Substitutions in a nanobody against a Lachnospiraceae carrier domain protein

The starting design is a 122-residue nanobody (VHH) modelled against a carrier domain-containing protein from unclassified Lachnospiraceae. The structures and binding effects here come from computation, so they are presumably reasonable guesses, but none has been measured.

Target sequence: MSEGYAMESIIEEICQMLGKDFNVKDEITEDKQKLPLTSFFFGLNAAQLYQLLMAVEEKYNIYFAVSEIEKNGFGTVEEIARLVHLNL

Starting design: DVQLVESGGGSVQAGGSLRLSCAASGRISGFSLVAWFRQAPGKEREFVVAIFIVIGITSYADSVKGRFTISVDNAKDTVYLQMNSLKPEDTAVYYCAALGRDSPVRKDTAYWGLGTQVTVSS

Predicted starting complex, target first:
């Protein structure tokens, strides 16, 4: 597994995906990366979170087991980036 | 493979309540998303509610917010839809759907039940 992806790069790519495909217009600063994706700032619903999961798995060519999602979370940009980083 | 069986449908007067059940033949915890859809005669299938099971986040269609509640009983591998303050426009066949994760089936494959009829009389 290549270690070429830094956490910063993964975070930036996830933020770009949120802006492009999930209509998040405002800049996602470091403090926003820790906010729930269901918060008013992001506004994602359950179906959109599932769509984001599939989009992330496709982008990085990985598959997250239920146990990994339970352990690491999937509710914030930071959590998603960490989950990706651990599987690269 | 997993089968989904809906139950709890029936006829009720406007303002009444019904509780639908969606029982899975396998473990419900092996899905990432479970949702209810409904279809009235001559209309397209309409989203009602979803739950992202792993983290417990729910979302409701605007037309049912405040009236419908989804819940999960992992011990019984069953998802419930509590429907209160029912209206004639809620009349439809209600379908349970689930998207797999920890199954040998493809992760993008939805499993659908056969549906249960809900009829609300004015």
């Amino acid at each position: 597994m290549s270690e070429g992806y830094a956490m910063e790069s993964i975070i930036e790519e996830i933020c770009q995906m949120l802006g492009k495909d999930f209509n998040v217009k405002d800049e996602i600063t470091e403090d926003k990366q820790k906010l729930p994706l269901t918060s008013f700032f992001f506004g994602l619903n359950a179906a959109q979170l599932y769509q984001l999961l599939m989009a992330v798995e496709e982008k990085y060519n990985i598959y997250f087991a239920v146990s990994e999602i339970e352990k690491n979370g999937f509710g914030t940009v930071e959590e998603i980036a960490r989950l990706v980083h651990l599987n690269l | 493979d997993v089968q989904l069986v809906e139950s709890g449908g029936g006829s009720v007067q406007a303002g009444g309540s019904l509780r639908l059940s969606c029982a899975a033949s396998g473990r419900i915890s092996g899905f990432s998303l479970v949702a209810w859809f409904r279809q009235a005669p001559g209309k397209e299938r309409e989203f009602v509610v979803a739950i992202f099971i792993v983290i417990g986040i729910t979302s409701y269609a605007d037309s049912v917010k405040g009236r419908f509640t989804i819940s999960v009983d992992n011990a019984k591998d069953t998802v419930y839809l509590q429907m209160n303050s029912l209206k004639p426009e809620d009349t439809a066949v209600y379908y349970c759907a689930a998207l797999g994760r920890d199954s040998p089936v493809r992760k993008d494959t939805a499993y659908w039940g056969l549906g249960t009829q809900v009829t609300v009389s004015s």

Residues are numbered sequentially along each chain, with no antibody numbering scheme. The binder sits across a largely hydrophobic face of the target, made of helices and adjoining loops. In CDR1, Ser32 and Leu33 lie against the target's Tyr50. In CDR2, Phe52 covers the target's Ala46, Leu49 and Leu53, while Val54 meets Val66 and Ile69. In CDR3, Arg101 reaches the target's Glu57, Tyr63 and Phe64. Each candidate is built on the current lead, the best design up to that point, and compared with it.

The first candidate is Phe52→Glu, in CDR2, and it is computed to bind more weakly. Phe52 rests on the target's Ala46, Leu49 and Leu53, whereas the variant cannot be placed reliably. A carboxylate among these nonpolar side chains would probably give up its water with nothing to pair with. Phe52 stays.

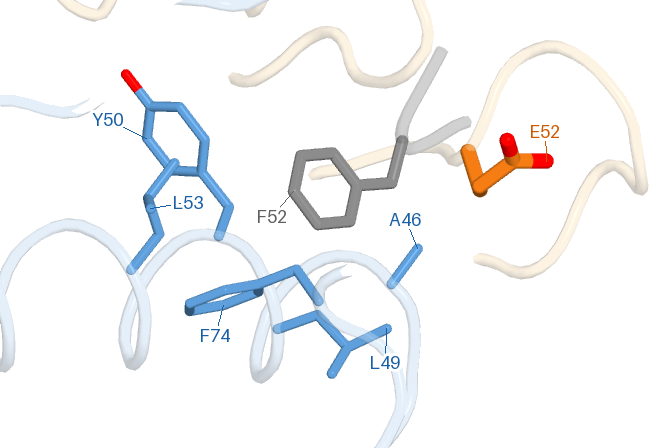
Phe52→Glu near the target's Ala46, Leu49, Tyr50, Leu53 and Phe74, with the old side chain gray, the new one orange and target residues blue. These views use one predicted model apiece and draw its polar contacts as dashes; the text follows the consensus of the predictions, so the two can differ.

With Phe52→Met/Val54→Lys on the binder, predicted affinity falls. The original pair covers the target's Ala46, Leu49, Leu53, Val66 and Ile69, and the replacements yield no dependable pose. Methionine lacks the flat ring and lysine brings charge to a greasy patch, so either could be responsible. Neither is kept.

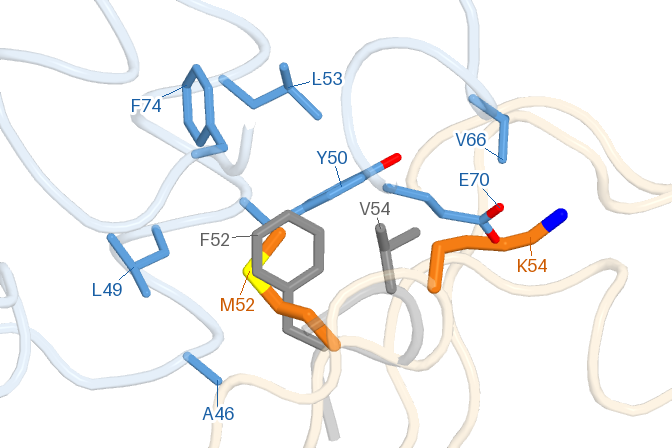
Phe52→Met/Val54→Lys with the target's Ala46, Leu49, Leu53, Val66 and Glu70.

For Ser29→Ile/Phe52→Ile, the prediction is a loss of binding. Ser29, in CDR1, only grazes the target's Val66, and the variant's position is uncertain. Its share cannot be separated, but the failures with glutamate, methionine and isoleucine together suggest that position 52 needs the breadth of a ring as well as hydrophobicity. The starting design remains the current lead.

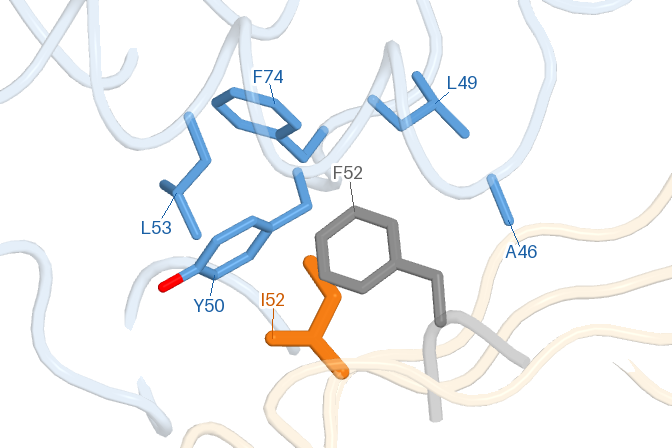
Phe52→Ile with the target's Ala46, Leu49, Tyr50, Leu53 and Phe74.

Ser32→Leu, in CDR1, is predicted to make a better binder. Serine meets only the target's Tyr50, while leucine extends to Leu53 and Val66, apparently filling nonpolar space that the small polar residue leaves open. The binder's Phe52 gives up its contact with Leu53. Meanwhile CDR3 gathers around the target's Tyr63: Arg106 lies against it, and Asp108 and the backbone of Lys107 hydrogen-bond to it. This becomes the current lead.

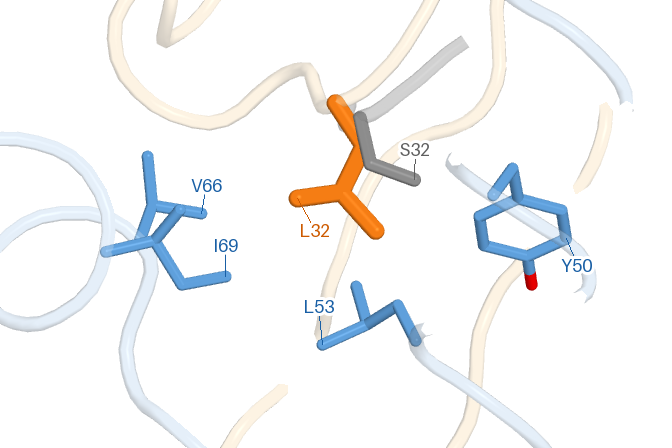
Ser32→Leu with the target's Tyr50, Leu53, Val66 and Ile69.

Next is Phe31→Met, which leaves predicted binding about the same. This CDR1 phenylalanine just brushes the target's Val66, and methionine makes no consistent contact, so there seems to be little to lose. A new contact between the binder's Ile55 and the target's Gly73 brings no evident benefit. Phe31 stays.

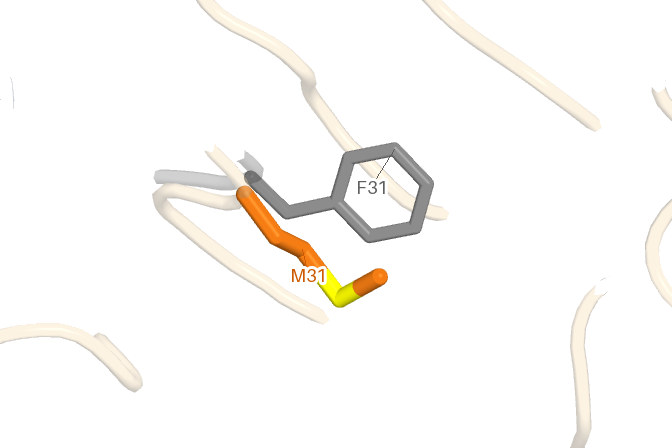
Phe31→Met, with no target residue close enough to be drawn.

Computed for Val54→Tyr/Lys107→Leu, binding is far weaker. In the current lead, Val54 fits against the target's Val66, Ile69 and Glu70, and the backbone of Lys107 bonds to Tyr63. The variant has no trustworthy pose. Tyrosine may be too bulky for the valine's place, or leucine may unsettle CDR3, but the effects cannot be told apart. Both are dropped.

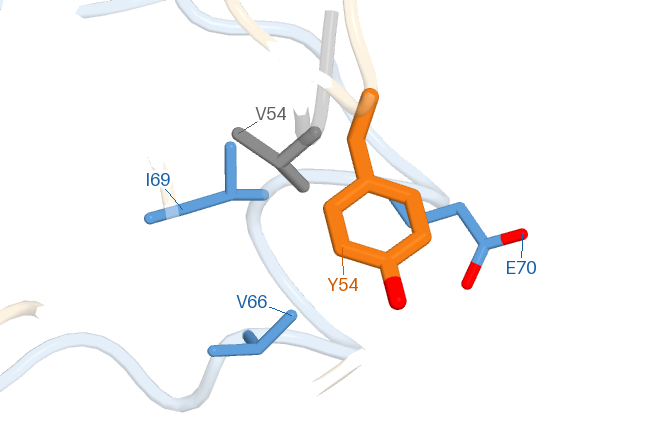
Val54→Tyr with the target's Val66, Ile69 and Glu70.

With Arg106→Ser in CDR3, predicted affinity drops sharply. Arginine lies along the target's Tyr63, and without it the model cannot settle on a placement. Serine plausibly lacks both the reach and the positive charge that suit an aromatic neighbor. Arg106 stays.

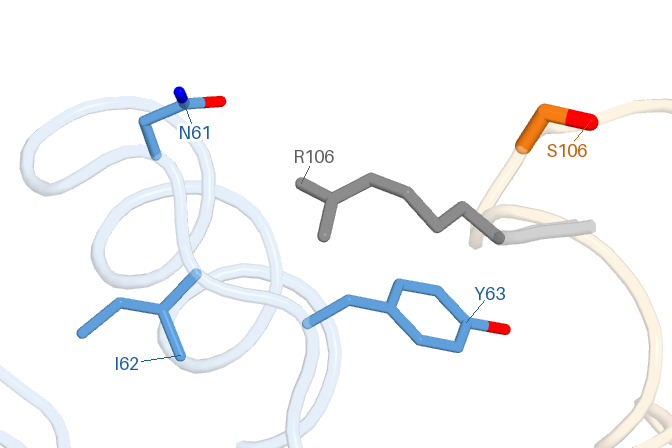
Arg106→Ser, overlaid on the earlier design's pose, with the target's Asn61, Ile62 and Tyr63.

For the binder's Ala50→Ser, in CDR2, the prediction is parity with the current lead. Both side chains are small and only skim the target's Ala46, so the added hydroxyl appears to matter little. It is not adopted.

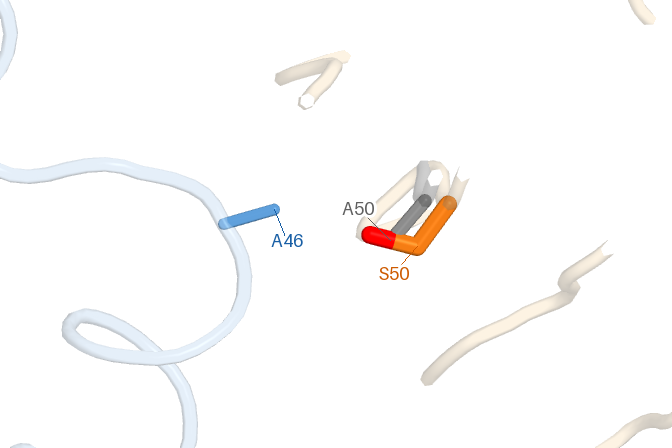
Ala50→Ser with the target's Ala46.

Gly30→Phe, in CDR1, is expected to give a roughly equivalent binder. Despite its size, phenylalanine has the same marginal contact with the target's Val66 as glycine, suggesting that this position is at the edge of the interface. The binder's Leu33 gains contact with Tyr50, but the current lead is unchanged.

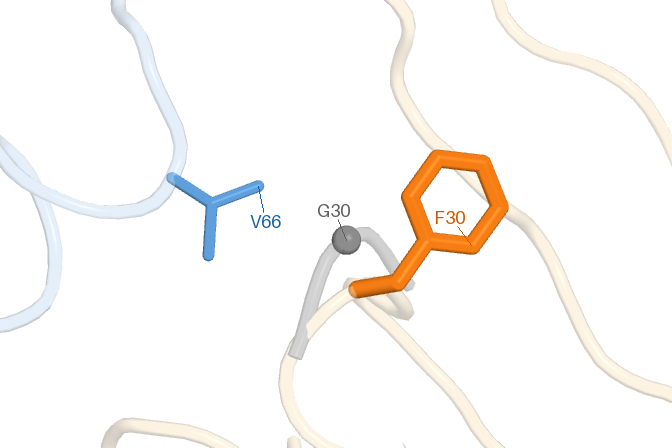
Gly30→Phe with the target's Val66.

The candidate Arg106→Lys has about the same predicted binding as the current lead. Lysine lies against the target's Tyr63 as arginine does, and the binder's Ile55 picks up Gly73. A long, positively charged side chain seems sufficient, with no need for the guanidinium group itself. Arginine is retained.

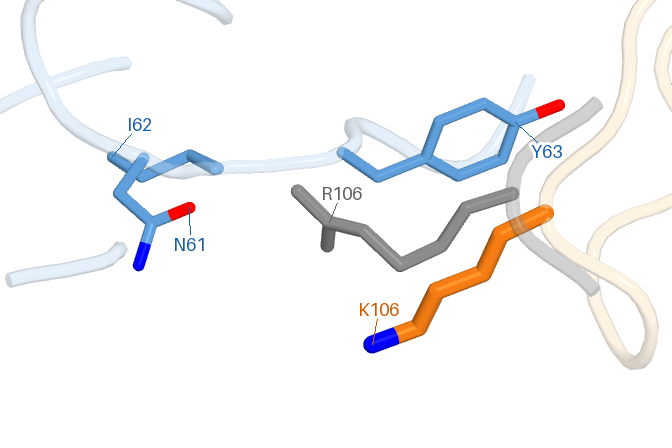
Arg106→Lys with the target's Asn61, Ile62 and Tyr63.

Computed for Arg106→Tyr, binding is much weaker. The arginine's contact with the target's Tyr63 gives way to an unresolved pose. With serine also failing and lysine tolerated, size alone is evidently not enough, and the position probably needs flexible reach, positive charge or both. The substitution is dropped.

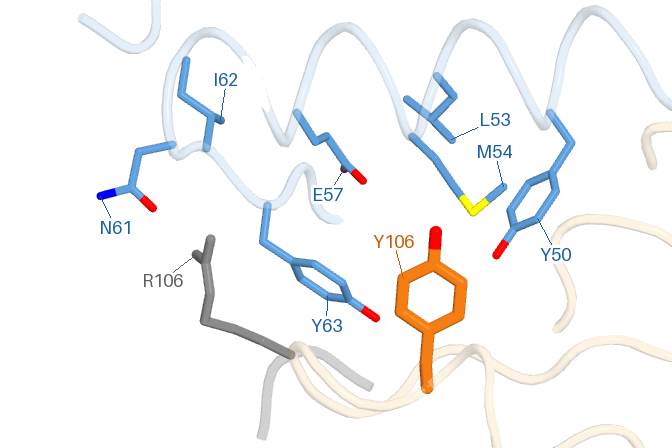
Arg106→Tyr, overlaid on the earlier design's pose, with target residues including Glu57, Asn61, Ile62 and Tyr63.

With Gly30→Asp/Ser103→Leu, predicted affinity rises. Ser103, in CDR3, hardly reaches the target's Tyr63 and Ala65, while leucine sits against both. Asp30 remains at the fringe near Val66, and the binder's Leu33 gains contact with Tyr50. The leucine's added nonpolar surface is a plausible explanation, though neither substitution is tested alone. Both enter the current lead.

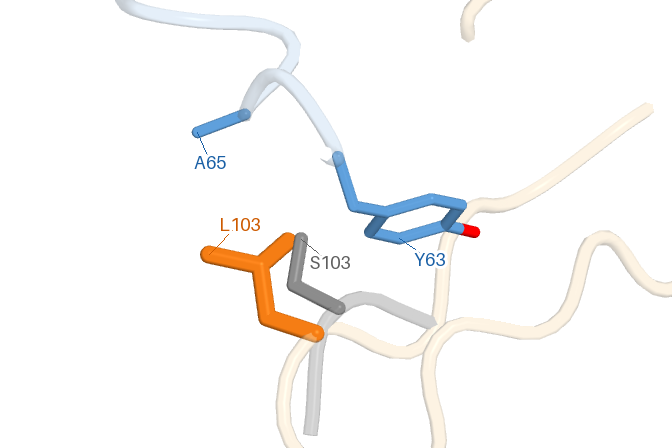
Ser103→Leu with the target's Tyr63 and Ala65.

For Ile53→Val/Ile57→Ala, both in CDR2, the prediction is a gain in binding. Position 53 has no persistent target contact before or after. Ile57 leans on the target's Thr38 and Leu49, whereas alanine meets Ala46. The binder's Thr58 forms a backbone-to-backbone hydrogen bond with Ala46, and Ser59 bonds to the backbone of Ala47, although the Val54 contact with Val66 and the Ser59 packing against Ala46 are lost. Smaller side chains may let this stretch approach the helix more closely. The pair is carried forward, with the credit undivided.

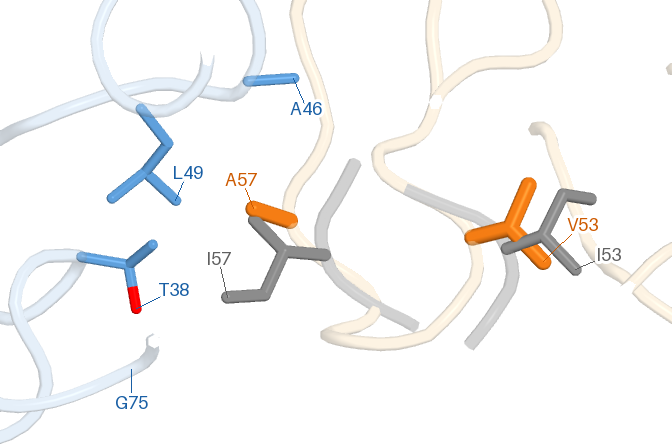
Ile53→Val/Ile57→Ala with the target's Thr38, Ala46, Leu49 and Gly75.

Lys107→Arg, in CDR3, is predicted to make an equivalent binder. The hydrogen bond to the target's Tyr63 comes from this residue's backbone and survives the exchange of one long basic side chain for another. Lys107 stays.

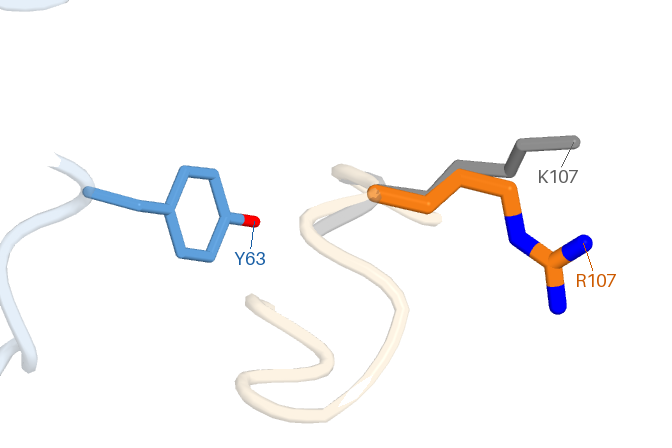
Lys107→Arg with the target's Tyr63.

Next is Ser59→Asp/Arg101→Ser, and predicted binding is greatly weakened. Arg101 forms a salt bridge with the target's Glu57, hydrogen-bonds to Tyr63 and the backbone of Phe64, and lies against Tyr63 and Val66. Serine keeps only a glancing contact with Tyr63. Asp59 still bonds to the target's Asn45 but loses the bonds to the backbone of Ala46 and Ala47, and other CDR3 contacts slip as well. The binder's Arg106 takes over the Glu57 salt bridge without rescuing the design. Either substitution could contribute, and both are dropped.

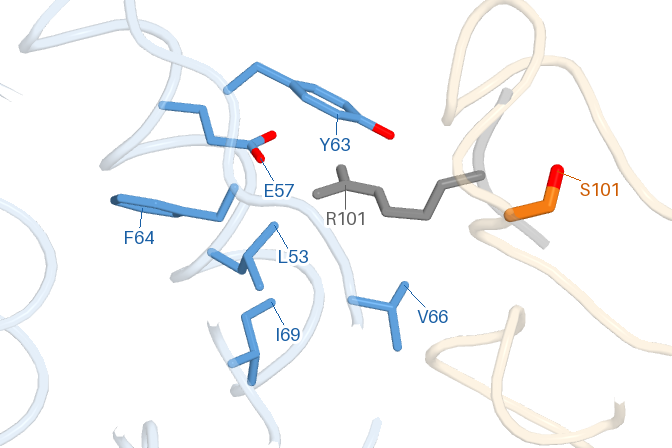
Arg101→Ser with the target's Leu53, Glu57, Tyr63, Phe64, Val66 and Ile69.

Computed for Asp30→Met/Arg101→Phe, binding is far weaker. Position 30 stays marginal, while phenylalanine replaces the arginine's network with no lasting contact. The binder's Asp102 now engages the target's Tyr63 and Val66, but Leu103 leaves Tyr63, and Ala57 and Thr58 leave Ala46. Since position 30 has tolerated very different residues, suspicion falls mainly on a ring that cannot supply the salt bridge or hydrogen bonds. The current lead stands.

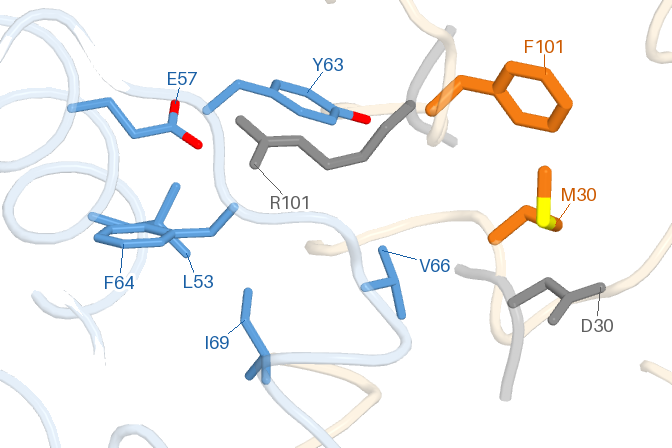
Asp30→Met/Arg101→Phe with target residues including Glu57, Tyr63, Phe64 and Val66.

With Arg101→Thr/Leu103→Phe, predicted affinity falls steeply. Threonine makes no regular target contact, and Phe103 trades the leucine's fit against the target's Tyr63 and Ala65 for a hydrogen bond from its backbone to Tyr63. The binder's Arg106 gains a bond to Tyr63, but Lys107 loses its own, and Asp108 lets go of Tyr50. Arg101 is never replaced alone, yet every candidate lacking it fares much worse, which points to a need for its reach and charge. Neither substitution is kept.

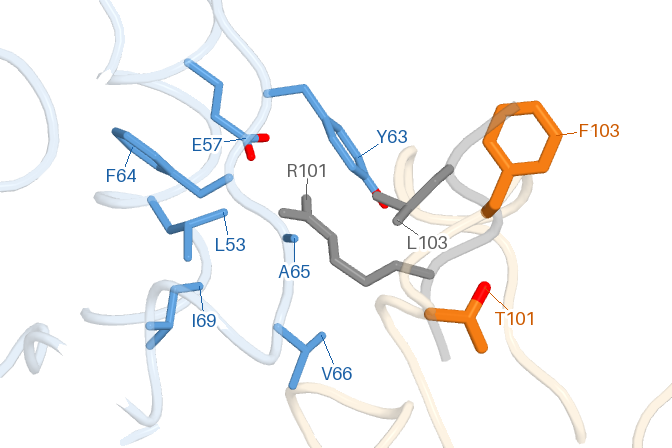
Arg101→Thr/Leu103→Phe with target residues including Glu57, Tyr63, Phe64, Ala65 and Val66.

For Val54→Pro, in CDR2, the prediction is a gain over the current lead. Valine touches the target's Ile69 and Glu70, and proline only Ile69. The binder's Phe52 gains Ala46 and Phe74, and Leu33 gains Ala46, while Ala57 and Thr58 lose their hold on Ala46 and Ser59 its bond to Ala47. This exchange does not clearly explain the gain. Proline, compact and nonpolar unlike the lysine and tyrosine tried here, may hold the loop in a shape that seats Phe52 better. It is kept.

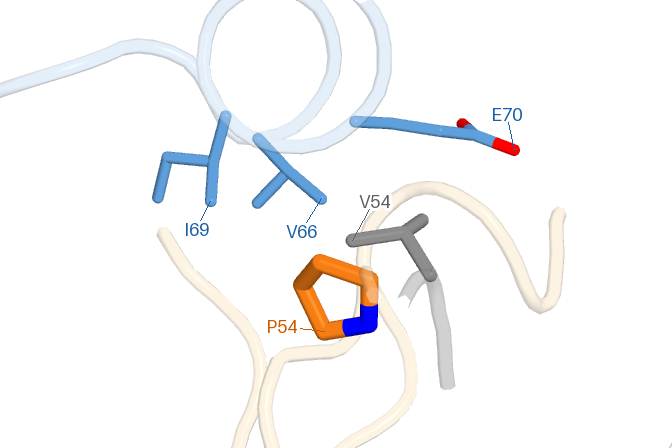
Val54→Pro with the target's Val66, Ile69 and Glu70.

The best design overall carries Gly30→Asp/Ser32→Leu/Ile53→Val/Val54→Pro/Ile57→Ala/Ser103→Leu. It is predicted to bind far better than the starting design, and its interface is modelled with confidence.

Final design: DVQLVESGGGSVQAGGSLRLSCAASGRISDFLLVAWFRQAPGKEREFVVAIFVPIGATSYADSVKGRFTISVDNAKDTVYLQMNSLKPEDTAVYYCAALGRDLPVRKDTAYWGLGTQVTVSS

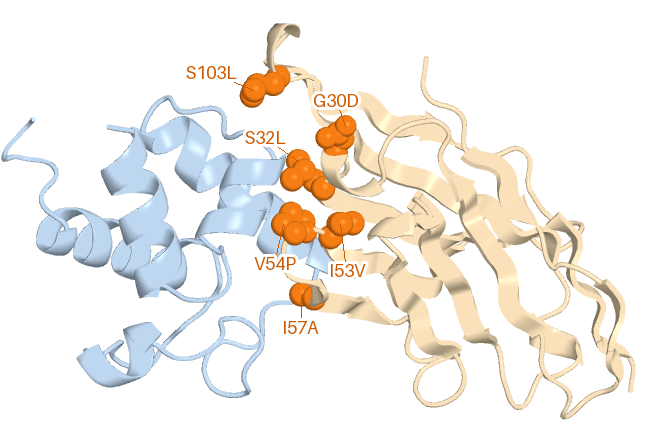
The whole final complex, with the target pale blue, the binder pale orange and the side chains that differ from the start shown as orange spheres.

The predictions favor a binder that covers the target's helical face with nonpolar side chains. Leucine at 32 spans the target's Tyr50, Leu53 and Val66, and phenylalanine at 52 covers Ala46, Leu49, Tyr50 and Phe74, supported by the binder's Leu33, Ile55 and Leu99. Position 54 suits a compact residue against Ile69, with proline the best tried. Smaller residues at 53 and 57 are favored as a pair, and Ser59 bonds to the backbone of the target's Ala46.

Around the target's Tyr63, the predictions favor arginine at 101 to reach Glu57 and the Phe64 backbone, and arginine or lysine at 106. Leucine at 103, introduced together with Asp30, adds nonpolar contact, while Asp108 and the backbone of 107 supply hydrogen bonds. Binder positions 30, 31 and 50 appear tolerant of the changes tried. The things to avoid are giving up the ring at 52, replacing Arg101, putting a short or aromatic residue at 106 and, less certainly, placing a charged or bulky side chain at 54.